# Side-chain substitutions in a nanobody against a Paracoccus VbhA domain protein

A tyrosine sits in a loop between helices of the target, an antitoxin VbhA domain-containing protein from Paracoccus. Beside it lie methionines and alanines, and beyond them a stretch rich in aspartate and glutamate. This is the surface that the binder, a 122-residue nanobody, faces. All structures and binding effects described here are computed, not measured.

Target sequence: MSIPTLSAFTDDQLREAYAFQVRQGYRGDMGRTAAAMALLEDDGTIADDDMIERLAAEIGRAVEESGAHD

Starting nanobody: QVQLVESGGGMVQPGGSLRLSCAASGFTFSDYAMSWVRRAPGKGPEWVSTILPRRGRPYYADSVKGRFTISRDNAKNTLYLQMNSLKPEDTALYYCARESFSYRSGGNYDHWGQGTQVTVSS

Here is the predicted structure of the unmutated complex.
């Protein structure tokens, strides 16, 4: 069953997705958005803009809590 | 099969404008984020701009914000880059690229066009 949920991703998955996008050269809003898109693409989820924005916000929270910005 | 064909490049003086186009075929265009990437002579690729699927929220590199506008026409399977206030440092080969953000593709871009040359000189 392929149901898009924001709680399906652990904080470690969120941080790893962001770190990968930063290594590709994205930062800030674009880095968080790219990480959200990557997670949803790997999950097989067709996401609307609202879902992408909410997941990007969760990525931002997870990254801030760890203190990592690499 | 996926095809991306860029056009609209050329020579302009500083302060001038150009509009680049990228014709896409072989995939559901509206389902993909799309990017412009440029390569200046002797340099590696530099991300310029990305537009999200469907409604197309845009993102820009700091070096082009306020001067460049990315857009898409999903009915025509076409990506655009409006470039205004062009500078000599914008001189580059500009590529249209289909985004894949997935780790399984090994990177952000899974298909590239051949590029279109933009030359800004006085």
């Amino acid at each position: 069953m392929s149901i898009p949920t924001l709680s399906a991703f652990t904080d470690d998955q969120l941080r790893e997705a962001y770190a990968f996008q930063v290594r590709q050269g994205y930062r800030g809003d674009m880095g968080r958005t790219a990480a959200a898109m990557a997670l949803l693409e790997d999950d097989g989820t067709i996401a609307d803009d609202d879902m992408i924005e909410r997941l990007a916000a969760e990525i931002g929270r997870a990254v801030e809590e760890s203190g990592a910005h690499d | 099969q996926v095809q991306l064909v860029e056009s609209g490049g050329g020579m302009v003086q500083p302060g001038g404008s150009l509009r680049l186009s990228c014709a896409a075929s072989g995939f559901t265009f509206s389902d993909y984020a799309m990017s412009w990437v440029r390569r200046a002579p002797g340099k590696g690729p530099e991300w310029v701009s990305t537009i999200l699927p469907r409604r197309g929220r845009p993102y820009y590199a700091d070096s082009v914000k306020g001067r460049f506008t990315i857009s898409r026409d999903n009915a025509k399977n076409t990506l655009y880059l409006q470039m205004n206030s062009l500078k000599p440092e914008d001189t580059a080969l500009y590529y249209c690229a289909r985004e894949s953000f997935s780790y399984r593709s090994g990177g952000n871009y899974d298909h590239w066009g051949q590029g279109t040359q933009v030359t800004v000189s006085s």

Residues are numbered sequentially along each chain, without an antibody numbering scheme. The loop tyrosine is target Y26, and at the start it meets the binder's framework residue W47 and CDR3 residues E99, F101, N108 and Y109. The binder's CDR2 lies across target M30, T33 and M37 and reaches target A47 and E53. Each candidate is built on, and compared with, the template, meaning the best design so far.

1. The first candidate combines D31N in CDR1, Y59F in CDR2 and S105R in CDR3, and when modelled with the target it is seemingly a stronger binder. Losing the hydroxyl at binder position 59 removes a hydrogen bond to target T33, but the ring still rests on target D29, M30 and T33. Positions 31 and 105 make no persistent contact before or after, while binder R55 and R104 gain contact with target D49 and D42, respectively. The added positive charge may suit this acidic target, but this comparison cannot separate the substitutions. All three enter the template.

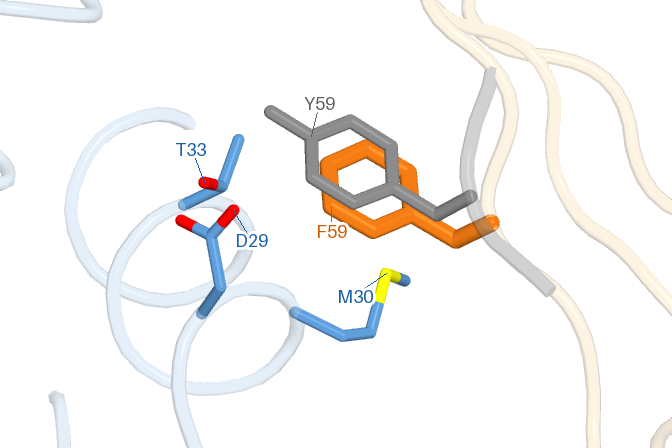
Y59F beside target D29, M30 and T33, with the old side chain in gray, the new one in orange and target residues in blue. The close-ups each come from a single predicted structure, whose polar contacts are dashed; the description keeps to bonds found in a majority of the models.

2. For R54K in CDR2, the model reports improved binding. The arginine donates a hydrogen bond to the backbone of target A47, whereas the lysine lies against target D48 and D49 and hydrogen-bonds to D49 through its own backbone. Nearby, binder L52 trades target T33 for M37 and D49, and binder N31 reaches target I46, although binder P53 and R55 lose contacts. Since the charge is unchanged, the gain probably comes from the way the loop settles against the acidic stretch. K54 is carried forward.

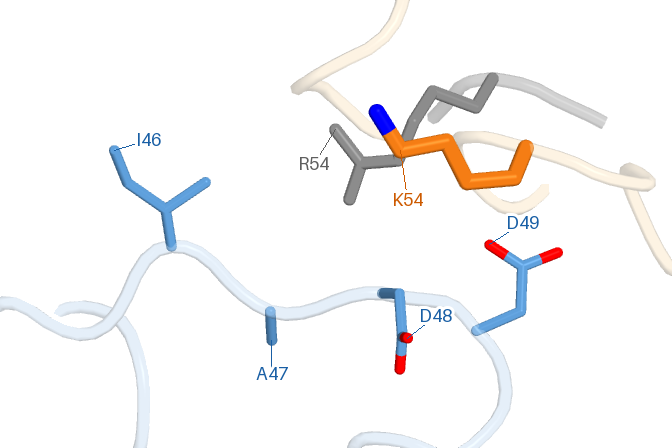
R54K with target I46, A47, D48 and D49.

3. G106R in CDR3 is evaluated for its effect on binding, and the prediction is favorable. Neither the glycine nor the arginine holds a steady contact in this comparison, though binder S102 gains one with target A38. Long-range attraction to the acidic target or a less flexible loop could contribute, but the contacts do not settle the cause. R106 joins the template.

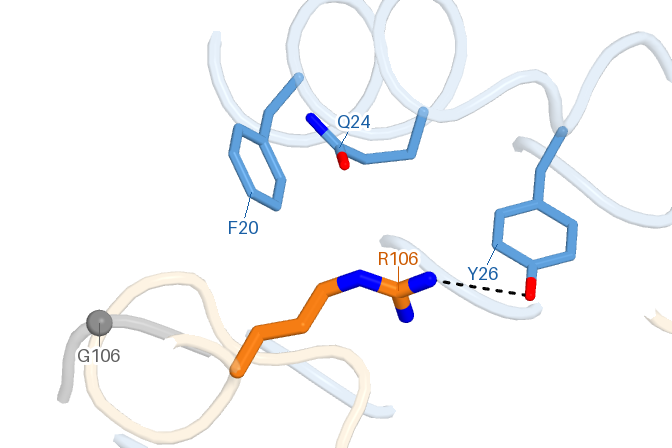
G106R near target F20, Q24 and Y26, with the old binder superimposed on the new pose.

4. The R57H candidate, modelled in the complex, seems no different as a binder. In the template, this CDR2 arginine forms salt bridges with target D29 and E53. The shorter, mostly neutral histidine only grazes target D49 and E53, and binder L52 loses target M37. New salt bridges, from binder R55 to target E53 and from binder D62 to target R27, may offset these losses. The template keeps R57.

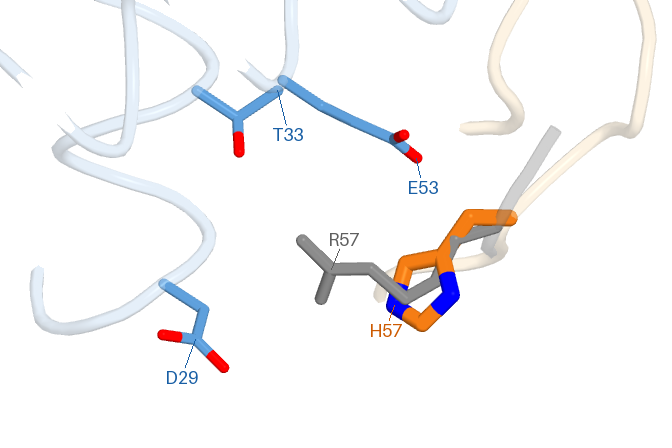
R57H with target D29, T33 and E53.

5. The model's output for T50M in CDR2 is essentially unaltered binding. Threonine touches target M30, and the longer methionine reaches target M37 as well, while binder R104 loses its contact with target D42. A hydrophobic side chain is a reasonable match for these methionines, yet the extra reach brings no net predicted benefit. T50 stays.

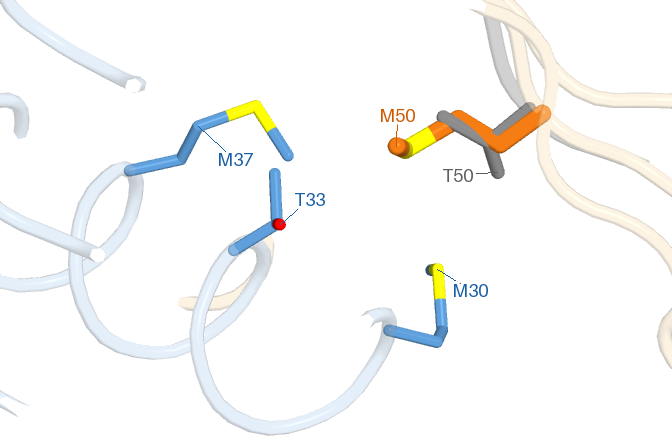
T50M beside target M30, T33 and M37.

6. For Y103N in CDR3, the computed call is strongly unfavorable. The tyrosine rests against target F20, which the small, polar asparagine hardly reaches. Contacts also change farther away: binder L52 slips from target M37 and D49 back to T33, and binder N31 leaves target I46. The aromatic pairing may therefore help seat the whole binder. Y103 is retained.

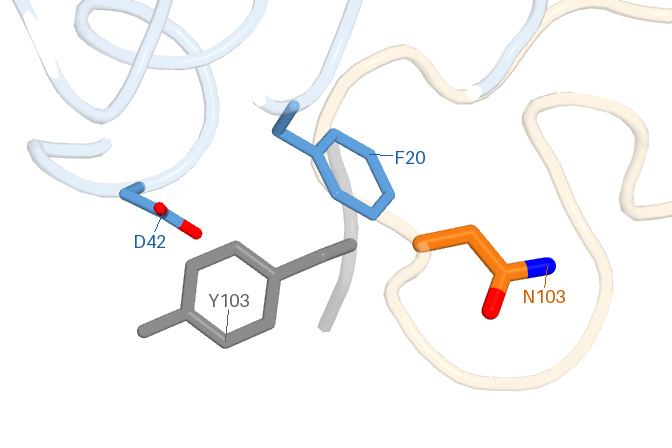
Y103N with target F20 and D42.

7. Modelled with the target, the R106L candidate appears to bind about as well as the template. Neither side chain at this CDR3 position makes a lasting contact here. Because an uncharged leucine serves equally well, the gain in candidate 3 is hard to attribute to charge and may owe more to replacing a flexible glycine. R106 remains.

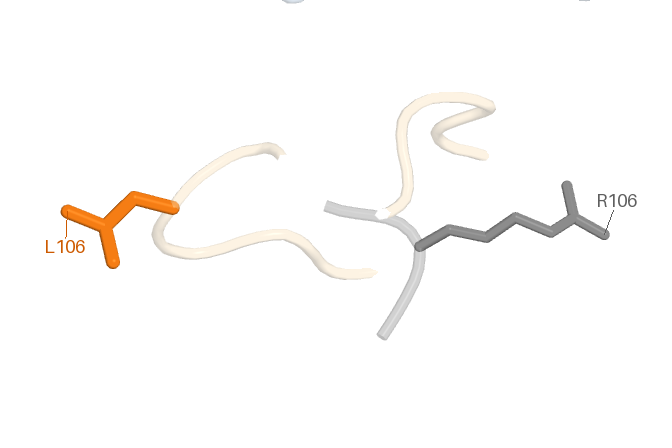
R106L, with the old binder superimposed on the new pose and no target residue near enough to draw.

8. For E99R in CDR3, the model indicates improved binding. The glutamate, hydrogen-bonded to target Y26 in the starting design, only brushes it in the current template. Arginine restores a hydrogen bond to that tyrosine. It also replaces a negative charge with a positive one opposite an acidic protein, and either effect could contribute. R99 becomes part of the template.

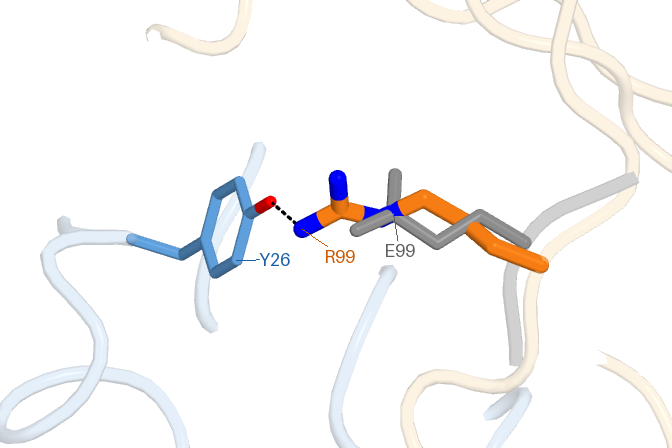
E99R next to target Y26.

9. F101Q in CDR3 is assessed, and the prediction is strongly unfavorable. The phenylalanine nestles among target Y26, M30, A34 and M37, with a hydrogen bond from its backbone to target Q21. Glutamine keeps none of this and makes only glancing contact with target E41. Its binder neighbors S100, S102 and Y103 lose contacts too, which suggests that the ring anchors this part of the loop. The template keeps F101.

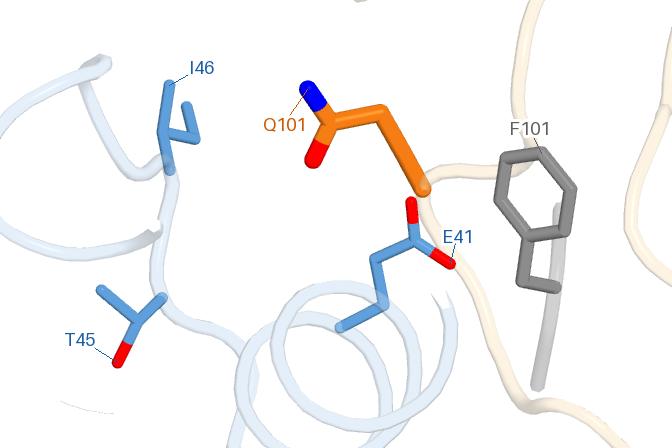
F101Q with target E41, T45 and I46, the old binder overlaid on the new pose.

10. The modelled Y109S candidate is seemingly neither stronger nor weaker as a binder. In the current template this CDR3 tyrosine leans on target E41. Serine has no stable partner, and binder L52 loses contact with target M37. Unlike the rings at binder positions 101 and 103, this one appears dispensable, perhaps because it rests on a charged side chain instead of a hydrophobic surface. The template is unchanged.

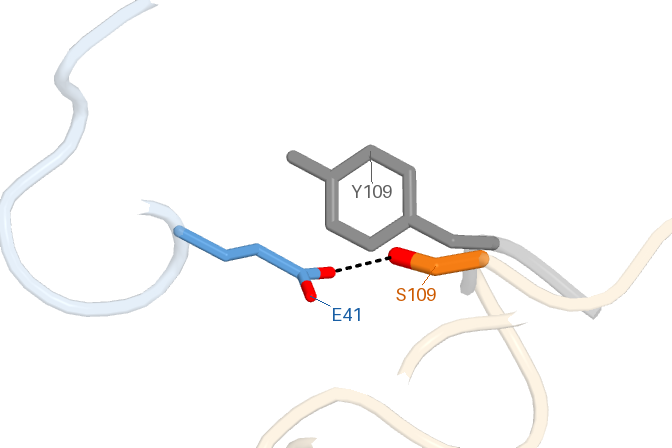
Y109S next to target E41.

11. For R57Y in CDR2, the model returns severely impaired binding. The salt bridges to target D29 and E53 give way to faint contact with target D49 and E53. Binder R55 picks up target E53, as it does with R57H, but this time the bridge from binder D62 does not appear, and CDR3 loses contacts with target A38 and E41. Since histidine is tolerated, lost charge cannot be the whole explanation, and the bulkier ring may fit poorly. R57 stays.

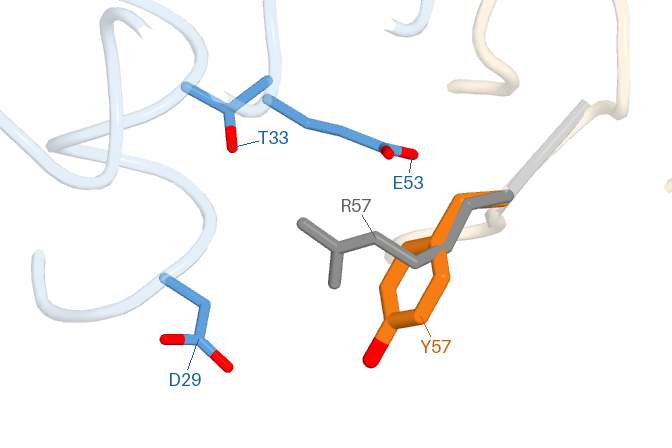
R57Y beside target D29, T33 and E53.

12. The computed verdict on F101L in CDR3 is strongly unfavorable. Leucine is hydrophobic, yet it does not take the ring's place among target Y26, M30, A34 and M37, and lies against target E41 instead. Binder R99 and Y109 gain contacts with the vacated patch, while binder S102, R104 and R105 lose some of theirs. The patch seems to need the size and flat shape of a ring as well as hydrophobicity. F101 is kept.

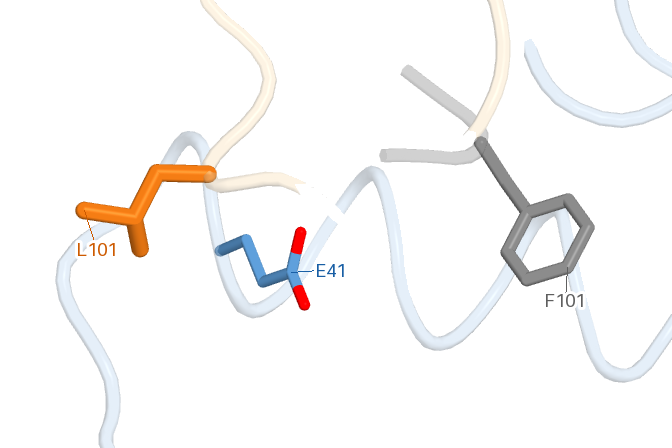
F101L near target E41, with the old binder superimposed on the new pose.

13. The L52K candidate, modelled with the target, appears to be a far weaker binder. This CDR2 leucine sits among target M37, D49, I52 and E53. The acidic neighbors might seem to invite a lysine, but the methionine and isoleucine offer a poor environment for a charge. That reading is tentative, because the candidate cannot be placed reliably on the target and its new contacts are unknown. L52 remains.

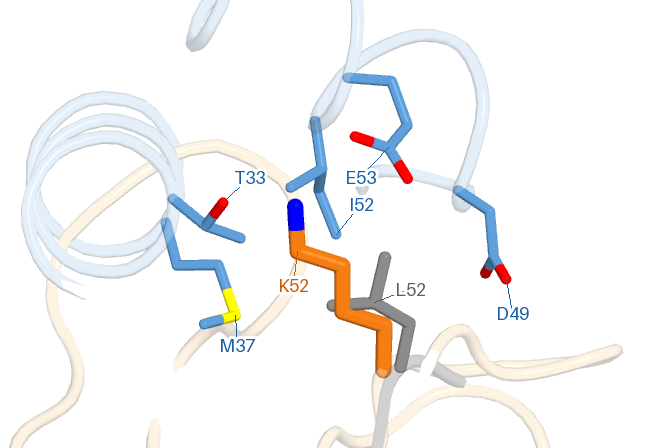
L52K overlaid on the earlier design's pose, with target T33, M37, D49, I52 and E53.

14. The model's result for P53K in CDR2 is greatly impaired binding. Proline touches target I52, whereas lysine forms a salt bridge with target E41 and hydrogen bonds with target A47 and D49. These look attractive, but the binder shifts position: its L52 leaves target I52, and its K54 and G56 lose contacts with target D49. The new polar bonds apparently do not repay the disturbance to CDR2. The template keeps P53.

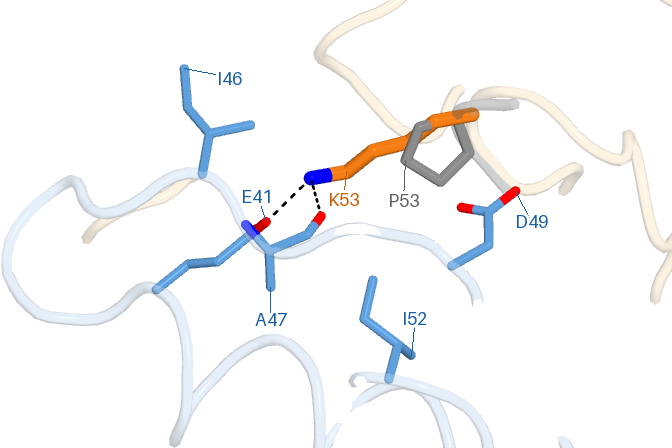
P53K with target E41, I46, A47, D49 and I52.

15. R57P in CDR2 is evaluated, and the predicted effect is strongly unfavorable. Proline cannot reproduce the arginine's salt bridges to target D29 and E53. It also restricts the backbone and lacks an amide hydrogen, so it may distort the loop, although no trustworthy pose emerges to show this. R57 is retained.

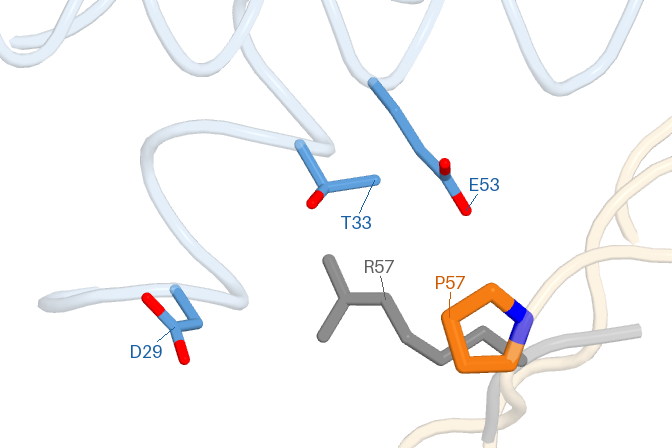
R57P with target D29, T33 and E53.

16. In the modelled complex, the F101E candidate is seemingly a much weaker binder. The CDR3 ring's contacts with target Y26, M30, A34 and M37 disappear, and the glutamate holds only a backbone hydrogen bond to target E41. Binder N108 and Y109 gain hydrogen bonds, but binder S102, R104 and R105 lose contacts. A carboxylate suits a hydrophobic patch poorly, yet glutamine and leucine also fare badly, so the missing ring is the likeliest common cause. F101 stays.

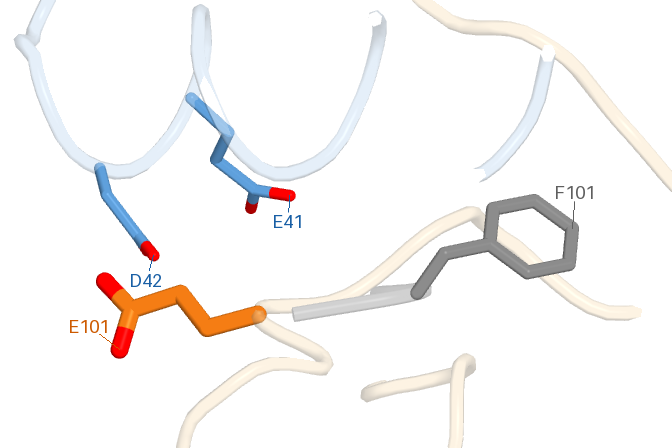
F101E near target E41 and D42, the old binder overlaid on the new pose.

17. For S102H in CDR3, the model shows sharply impaired binding. Serine fits against target A38 and hydrogen-bonds to target D42, while histidine merely skims D42. The adjacent binder residues S100 and F101 lose their hydrogen bonds to target E41 and Q21, and new ones from binder N108 and Y109 do not appear to compensate. The ring is probably too large for this close approach to the helix. S102 remains in the template.

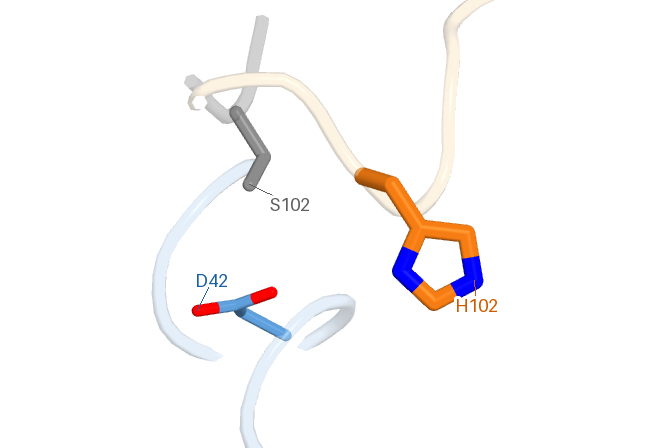
S102H beside target D42, with the old binder superimposed on the new pose.

18. F59Y restores the starting residue in CDR2, and the computed call is strongly unfavorable. Both rings lie on target D29, M30 and T33, and the tyrosine regains its hydrogen bond to T33. However, binder R57 loses its salt bridge to target E53, and binder R105 and Y109 lose their packing against target E41. Accommodating the hydroxyl may nudge the binder away from better contacts. This reversal isolates one substitution from candidate 1 and supports F59, at least in the present template, which keeps it.

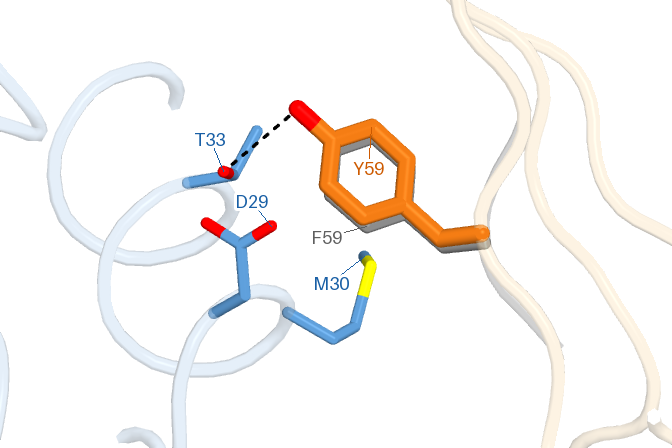
F59Y with target D29, M30 and T33.

19. The candidate combining G56E in CDR2 with S102M and Y109R in CDR3 is, as modelled, a far weaker binder. The glycine's backbone hydrogen bond to target D49 is lost, leaving a glutamate in marginal contact with that like-charged residue. Binder M102 lies on target E41 and D42 without the serine's hydrogen bond, and binder R109 scarcely reaches target E41, on which the tyrosine rests. Charge repulsion and crowding are both plausible, but no single substitution can be blamed. None is carried forward.

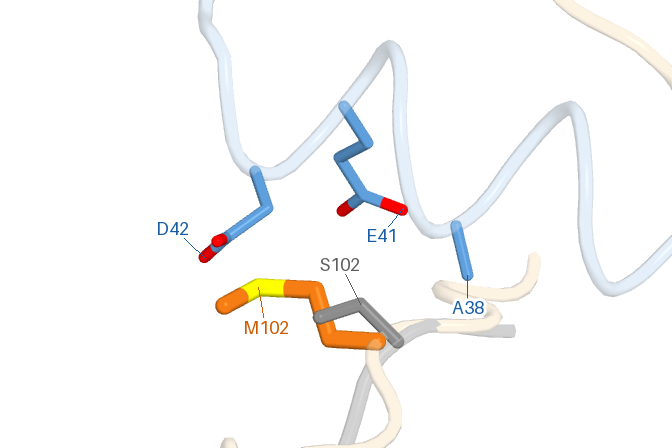
S102M with target A38, E41 and D42.

The best design overall is candidate 8, which carries D31N, R54K, Y59F, E99R, S105R and G106R. It is predicted to bind far better than the starting nanobody, and its interface is modelled with confidence. In this complex, binder R105 forms a salt bridge with target D42 and binder R106 rests on target F20, although neither has a steady contact when first introduced.

Final nanobody: QVQLVESGGGMVQPGGSLRLSCAASGFTFSNYAMSWVRRAPGKGPEWVSTILPKRGRPFYADSVKGRFTISRDNAKNTLYLQMNSLKPEDTALYYCARRSFSYRRRGNYDHWGQGTQVTVSS

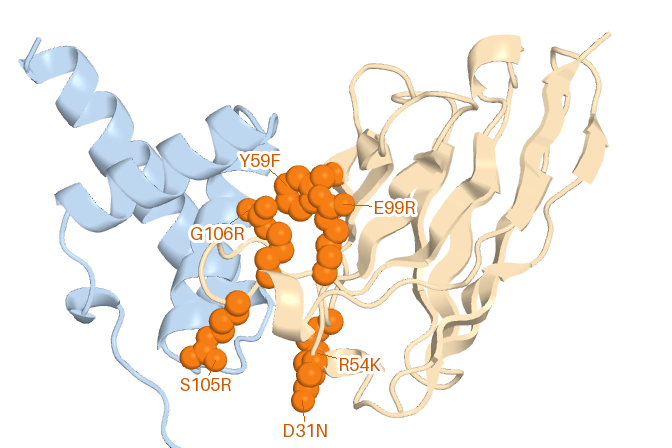
The whole final complex, with the target in pale blue, the binder in pale orange and the side chains that differ from the start as orange spheres.

Against this target, the predictions favor a binder that covers the hydrophobic surfaces with closely fitting side chains. That means phenylalanine at binder position 101 for target Y26, M30, A34 and M37, tyrosine at 103 for target F20, and leucine at 52 between target M37 and I52. At binder position 59, facing target D29, M30 and T33, they prefer phenylalanine to tyrosine.

Around that core, they favor basic and small polar residues: binder K54 beside target D48 and D49, R57 bridging target D29 and E53, R99 hydrogen-bonded to target Y26, and a compact S102 beside target A38 and D42. There is some latitude, since methionine at binder position 50, histidine at 57, leucine at 106 and serine at 109 each leave predicted binding about the same.

The predictions disfavor removing the rings at binder positions 101 and 103, enlarging S102, and putting tyrosine or proline at 57. They also disfavor lysine in place of binder L52 or P53, so even against this acidic target, added positive charge appears useful only where it leaves the fit of the loops intact.